# Editing a nanobody against an ABM domain protein

The starting design is a 119-residue nanobody, modelled with its CDR loops and part of its framework against an ABM domain-containing protein from Actinomycetes. Every structure and binding effect described here comes from computation, not experiment.

Target sequence: MTYAFTYDVPINTEIYARIRAGIGPERPTGLIAHLAYGIENGLRYVEVWQSKDDWEAFEHDRLHPVVHPMLQEMLGFVPPEPPRATLDIIDAWTADHSLTP

Starting nanobody: QVQLQESGGGLVQAGGSLRLSCAASGSPISGFIVGWYRQAPGKLRELVAAIDPFGYTYYADSVKGRFTISRDNAKNTVYLQMNSLKAEDTAVYYCNAIRLPGGGLVNYWGQGTQVTVSS

Modelled complex:
Amino acid sequence: MTYAFTYDVPINTEIYARIRAGIGPERPTGLIAHLAYGIENGLRYVEVWQSKDDWEAFEHDRLHPVVHPMLQEMLGFVPPEPPRATLDIIDAWTADHSLTP
Amino acid sequence: QVQLQESGGGLVQAGGSLRLSCAASGSPISGFIVGWYRQAPGKLRELVAAIDPFGYTYYADSVKGRFTISRDNAKNTVYLQMNSLKAEDTAVYYCNAIRLPGGGLVNYWGQGTQVTVSS
């Protein structure tokens, strides 16, 4: 079952680039689409995954190991996960690779 | 360019309440993560509570259920409501405002306000 949601983070593109570099270049298993765009006071992520299990594996194995140490260093603690708004995805069309328009 | 001024500290009996205010001037703090930290004599400074630009909050386990952080962007002010105070809450309380960077980390501290809880 496709799993999709949005959430907001109070970071800029420089911090985003550090996170992306820490995650590394390998495309996560089950990723359909990842968007990050500017909003007032931060970024909004749109995540579309083949399954909730695929997202949770990525979150645990690749995302949190990068983000949690950064948050601990900058804030002195790791905050709770931001609230997520579930999306009822009807359809999603993407290129085979994120580099090809 | 942001100045933070804490107020609302003082002497209070155990079980009592205080409301701390962190008033910001110079620039809006609506885009900042604002936190209350405390430091008791001989102890390390510790985070007590924080609120982000989207209104999401964090509390240390030692204060959860007793303290409430809130933000009023129109007044450029963040509050810490402290209920059911204990002797262990005695400390200097500091306001901190941090913006995760767009061209550099920005981090401001207030001068602190003393909270003393007596038995």

Numbering runs sequentially along each chain, not by an antibody scheme.

In CDR2, Pro53 and Phe54 sit against the target around Pro10, while Tyr56 reaches target Pro83. The binder's Leu47, Ala50 and Tyr58 gather around target Phe77. Its Ile33 and Ile98 touch target Leu75, whose backbone hydrogen-bonds to framework Tyr37. In CDR3, Leu100 meets target Ile11 and Met74, and the Pro101 backbone bonds to target Asn12.

Each round edits the baseline, meaning the best nanobody so far.

## Round 1: L100F

Leu100 in CDR3, resting against target Ile11 and Met74, becomes phenylalanine. The predicted binding call is a gain, and L100F joins the baseline.

Phe100 keeps target Met74, trades Ile11 for Ile15 and adds a backbone hydrogen bond to Asn12. The broader ring probably bridges the hydrophobic side chains of two target helices more fully.

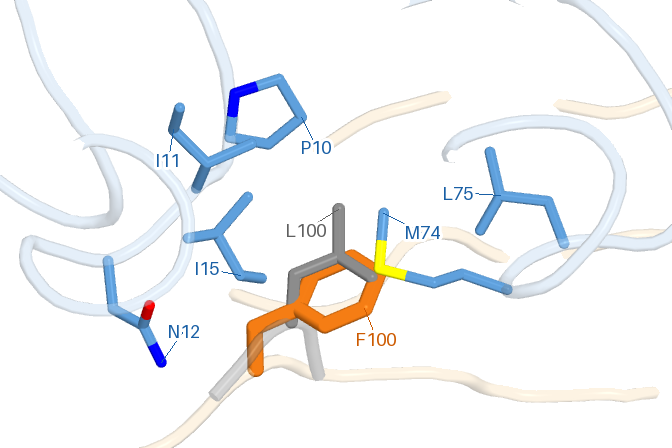
L100F, with the old side chain gray, the new one orange and target residues, including Asn12, Ile15 and Met74, blue. Only one of the repeated predictions is pictured each time, with dashes for its possible hydrogen bonds; a bond that most other predictions lack is treated as absent in the text.

## Round 2: F54L

Phe54 in CDR2 covers target Asp8, Val9, Pro10 and Ile39. With leucine there, modelled binding suffers badly, so phenylalanine stays.

The variant cannot be placed reliably on the target. A smaller, branched side chain may be unable to span the surface that the flat ring covers.

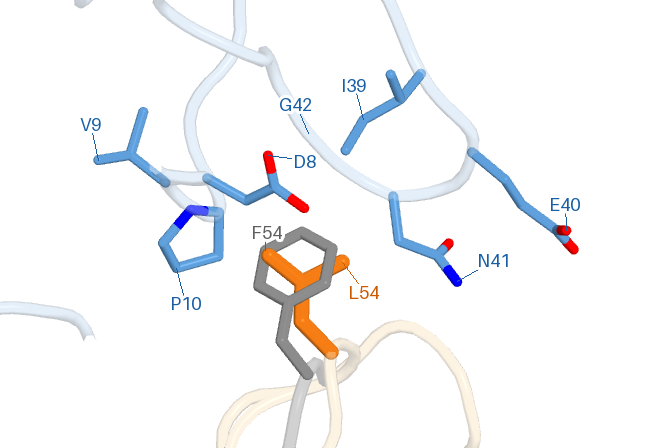
F54L beside target Asp8, Val9, Pro10 and Ile39.

## Round 3: I33F+I98V

Ile33 in CDR1 touches target Pro10 and Leu75, and Ile98 in CDR3 shares Leu75. The I33F+I98V variant is expected to bind more weakly than the baseline and is dropped.

Phe33 keeps target Leu75 but exchanges Pro10 for Phe77, while the shorter Val98 has no lasting contact. Either edit could be loosening this hydrophobic cluster.

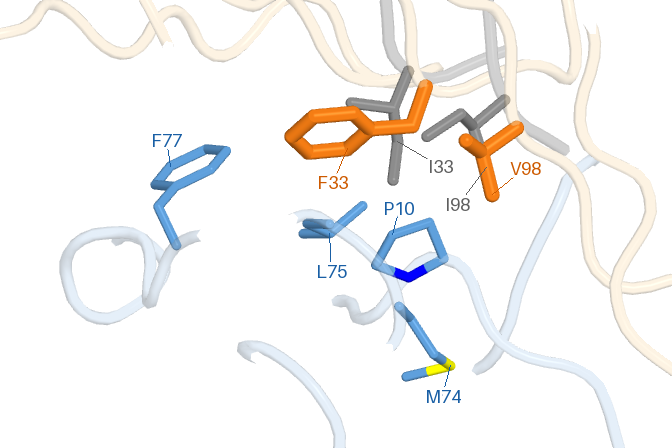
I33F+I98V with target Pro10, Met74, Leu75 and Phe77.

## Round 4: P53Q

Pro53 in CDR2 lies against target Pro10 and Asn41. Glutamine appears to impair computed binding severely, and the baseline stands.

No dependable bound arrangement emerges. Proline is compact and restricts the backbone, so it may both fit this spot and hold its neighbour Phe54 in place.

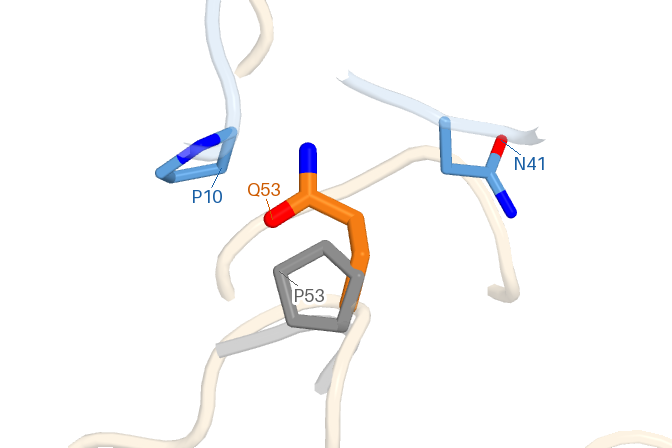
P53Q next to target Pro10 and Asn41.

## Round 5: A50L+G103Q

Ala50 in CDR2 touches target Phe77, and the backbone of Gly103 in CDR3 hydrogen-bonds to target Glu14. The computed call for A50L+G103Q is essentially no change in binding, and neither edit is kept.

Leu50 still meets target Phe77. Gln103 only grazes target Asn12 and Glu14, but binder Gly104 picks up a backbone bond to Glu14, which may compensate.

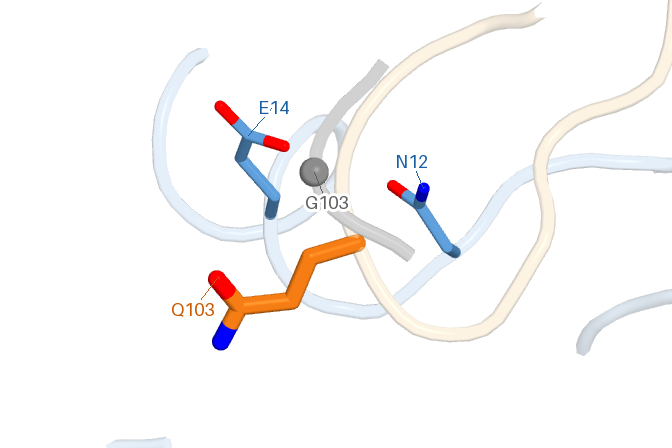
G103Q near target Asn12 and Glu14.

## Round 6: D52S+F100Y

Asp52 in CDR2 brushes target Pro10, while binder Phe100 engages target Asn12, Ile15 and Met74. With D52S+F100Y, predicted binding suffers heavily, and both edits are discarded.

There is no trustworthy complex to inspect. Tyrosine might push a hydroxyl into nonpolar surroundings, or serine might unsettle CDR2, but the two effects cannot be separated.

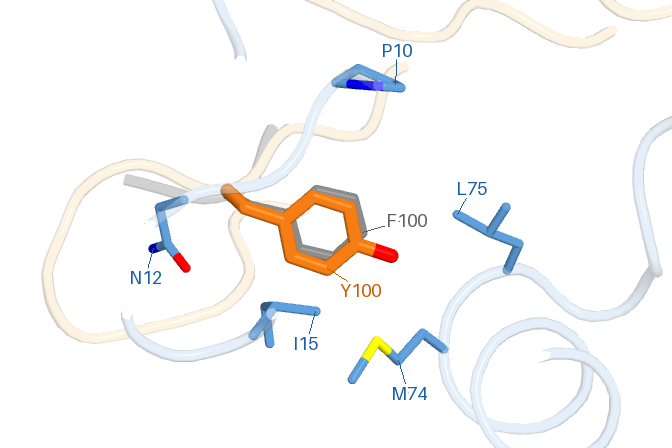
F100Y among target Pro10, Asn12, Ile15, Met74 and Leu75.

## Round 7: N107H

Asn107 in CDR3 has no consistent contact with the target. The histidine variant is predicted to bind more weakly than the baseline, which stays as it is.

His107 just reaches target Met74. Elsewhere, binder Phe100 gains contact with target Pro10, while binder Pro101 loses its backbone bond to Asn12. Fitting the ring in may shift the loop at a net cost.

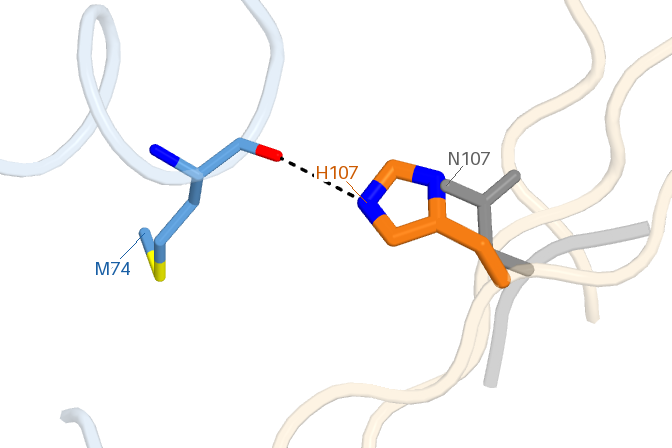
N107H beside target Met74.

## Round 8: R99L

Arg99, also in CDR3, likewise lacks a regular partner on the target. Leucine appears to impair modelled binding, so arginine remains.

Leu99 finds no partner either, and the contacts do not explain the result.

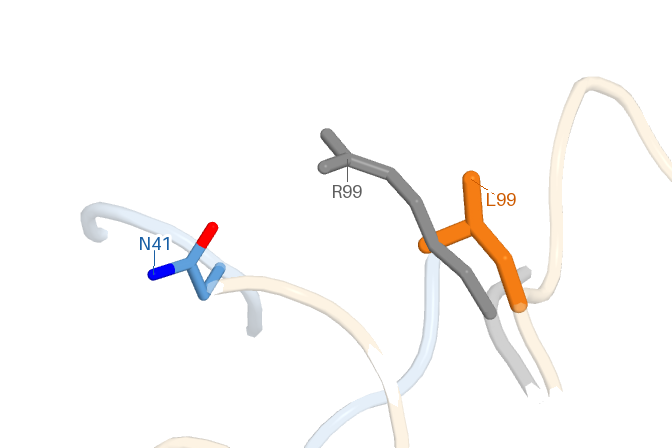
R99L with target Asn41.

## Round 9: P53W

Binder Pro53, seated against target Pro10 and Asn41, now becomes tryptophan. The predicted call is a large loss of binding, and proline is retained.

The nanobody's placement is again uncertain. Since a polar chain and a bulky aromatic both fare poorly, proline's small size or rigidity is probably what matters.

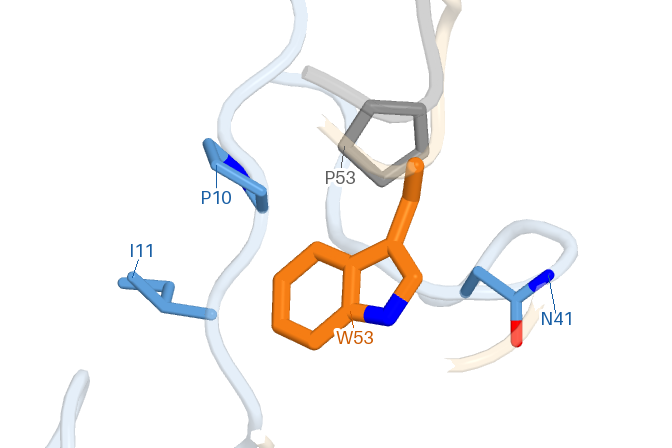
P53W near target Pro10, Ile11 and Asn41.

## Round 10: F100R

Binder Phe100 leans on target Ile15 and Met74 and bonds through its backbone to Asn12. With arginine in its place, computed binding suffers greatly, and the edit is dropped.

The model settles on no convincing complex. A flexible, charged side chain is likely a poor match for this hydrophobic patch.

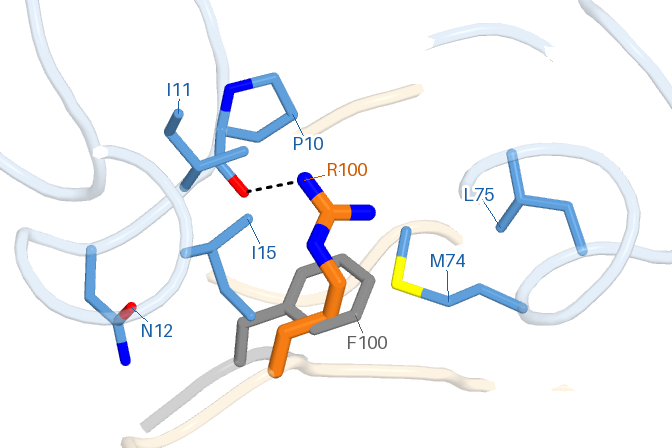
F100R with target residues including Asn12, Ile15 and Met74.

## Round 11: G104R

Gly104 in CDR3 skims target Asn12 and Glu14. The arginine variant is expected to bind less well than the baseline, so glycine stays.

Arg104 makes no stable contact, and the binder loses those from Ala50 to target Phe77, Pro101 to target Asn12 and Leu105 to target Met74. Such scattered losses suggest that glycine permits a loop shape that helps seat the whole nanobody.

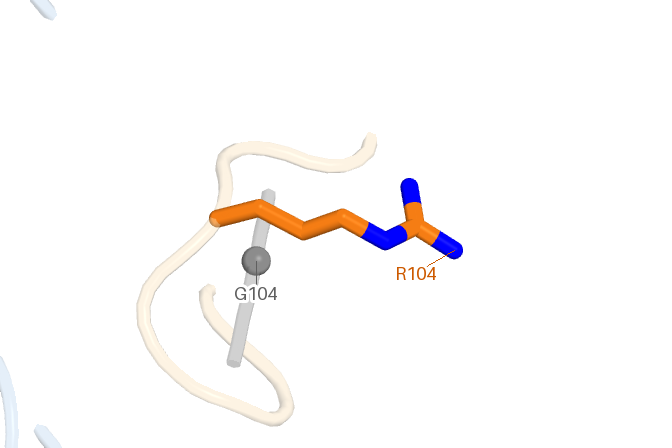
G104R, with no target residue close enough to be drawn.

## Round 12: Y56V

Tyr56 in CDR2 lies along target Pro82 and Pro83 in the current baseline. Valine appears to improve predicted binding, and Y56V is carried forward alongside L100F.

Val56 touches only target Pro83, so added contact cannot explain the gain. Perhaps a compact hydrophobic group sits more easily against this proline-rich loop.

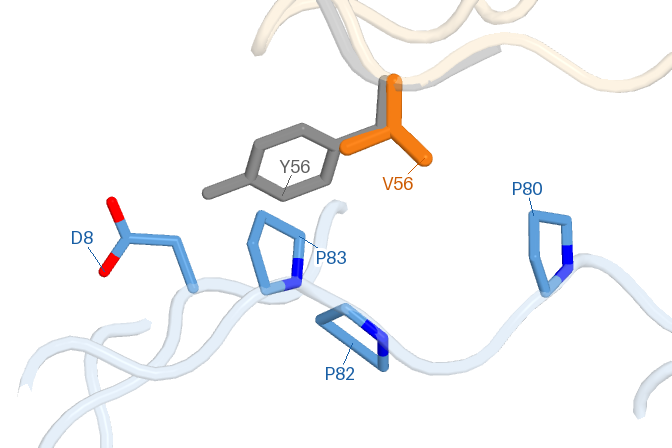
Y56V beside target Asp8, Pro80, Pro82 and Pro83.

## Round 13: Y58H

Tyr58 in CDR2 contacts target Phe77 and Pro80. The modelled call for histidine is about the same binding, and the baseline keeps tyrosine.

His58 holds both contacts, suggesting that either flat ring can serve here.

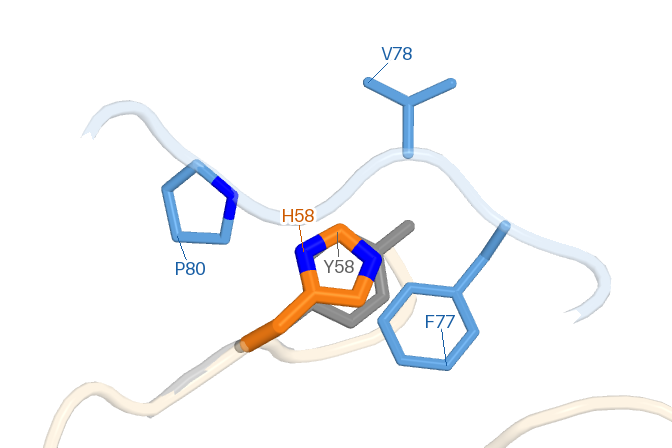
Y58H with target Phe77, Val78 and Pro80.

## Round 14: L105A+N107H

In CDR3, Leu105 touches target Met74, while Asn107 has no settled contact. With L105A+N107H, predicted binding improves, and both edits enter the baseline.

Ala105 still touches target Met74, and His107 now hydrogen-bonds to that residue's backbone and rests against Leu75. The backbones of binder Gly102 and Gly103 gain bonds to target Asn12 and Arg18 respectively, and binder Phe100 reaches target Pro10.

N107H alone is a predicted loss in round 7, so trimming Leu105 may give the histidine room to settle. That is an inference: L105A is not tested alone, and the baseline has also acquired Y56V.

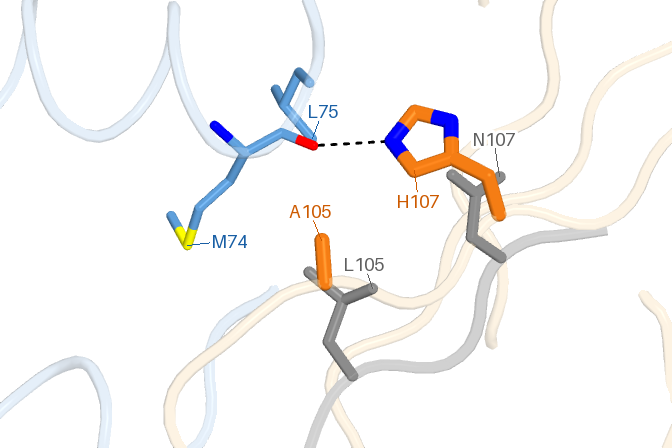
L105A+N107H next to target Met74 and Leu75.

## Round 15: F100L

Binder Phe100 now contacts target Pro10, Ile15, Met74 and Leu75, with a backbone bond to Asn12. Restoring leucine appears to impair computed binding sharply, so phenylalanine stays.

Leu100 keeps only target Met74 and Leu75, and the new backbone bonds from binder Gly102 and Gly103 disappear. The ring seems both to fill the patch and to brace the loop.

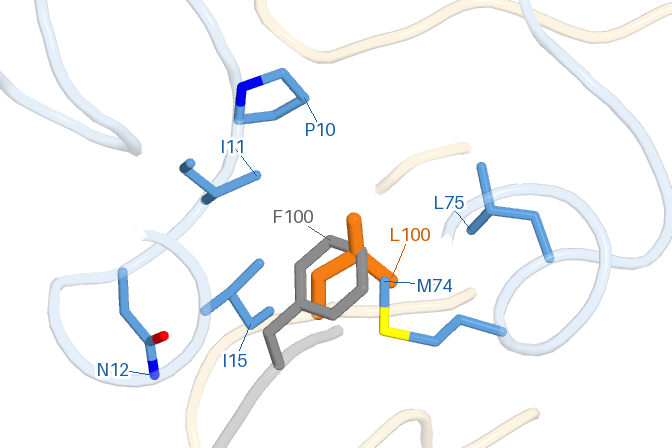
F100L among target residues including Pro10, Ile15, Met74 and Leu75.

## Round 16: A50W

Binder Ala50 sets its methyl group against target Phe77. The tryptophan variant is expected to show weaker binding than the baseline and is not kept.

Trp50 reaches target Pro79 as well as Phe77, but binder Ile33 loses target Leu75. Leucine seems tolerated in round 5, so tryptophan may simply exceed the available room.

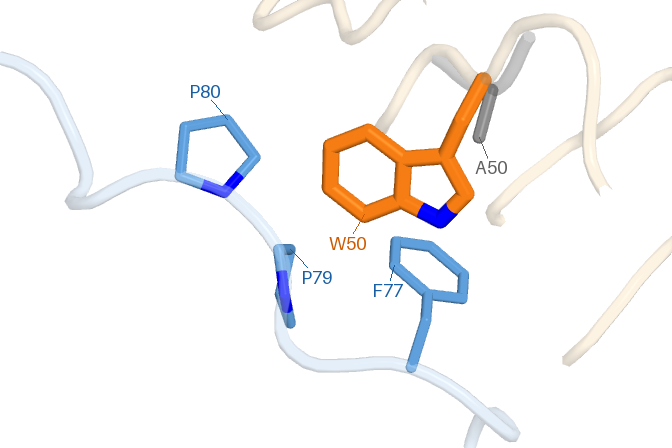
A50W beside target Phe77, Pro79 and Pro80.

## The best design

The best design carries Y56V+L100F+L105A+N107H. It is predicted to bind far better than the start, and its interface is modelled with confidence.

Final sequence: QVQLQESGGGLVQAGGSLRLSCAASGSPISGFIVGWYRQAPGKLRELVAAIDPFGVTYYADSVKGRFTISRDNAKNTVYLQMNSLKAEDTAVYYCNAIRFPGGGAVHYWGQGTQVTVSS

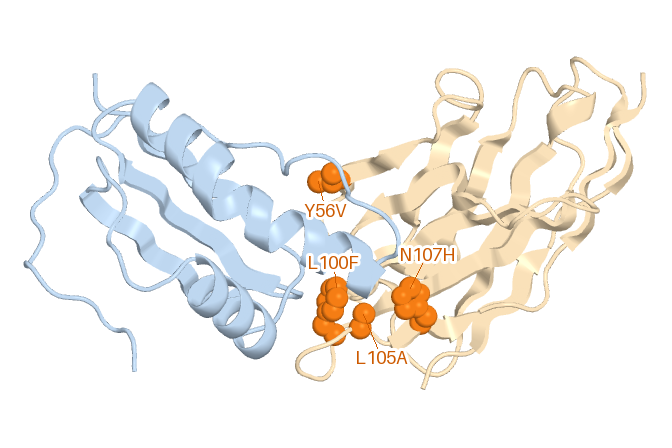
The whole final complex, with the target pale blue, the binder pale orange and side chains that differ from the start as orange spheres.

## What this target wants

The predictions favor two aromatic anchors on the binder. Phe100 covers target Pro10, Ile15, Met74 and Leu75, while Phe54 covers target Asp8 through Pro10 and Ile39, with a rigid proline beside it at position 53.

Around these, they favor modest hydrophobic side chains: Ile33 and Ile98 on target Leu75, Leu47 and Ala50 on target Phe77, and Val56 on target Pro83. Binder position 58 accepts a tyrosine or histidine ring.

The target's polar Asn12, Glu14 and Arg18 are met by the backbone of a glycine-rich stretch of CDR3. Further along that loop, a small Ala105 paired with a hydrogen-bonding His107 suits target Met74 and Leu75.

In the binder, the predictions argue against leucine at either anchor, arginine at 100 or 104, replacing Pro53, tryptophan at 50 and His107 on its own. They also disfavor the pairs I33F+I98V and D52S+F100Y, as well as R99L, even though that position makes no consistent contact with the target.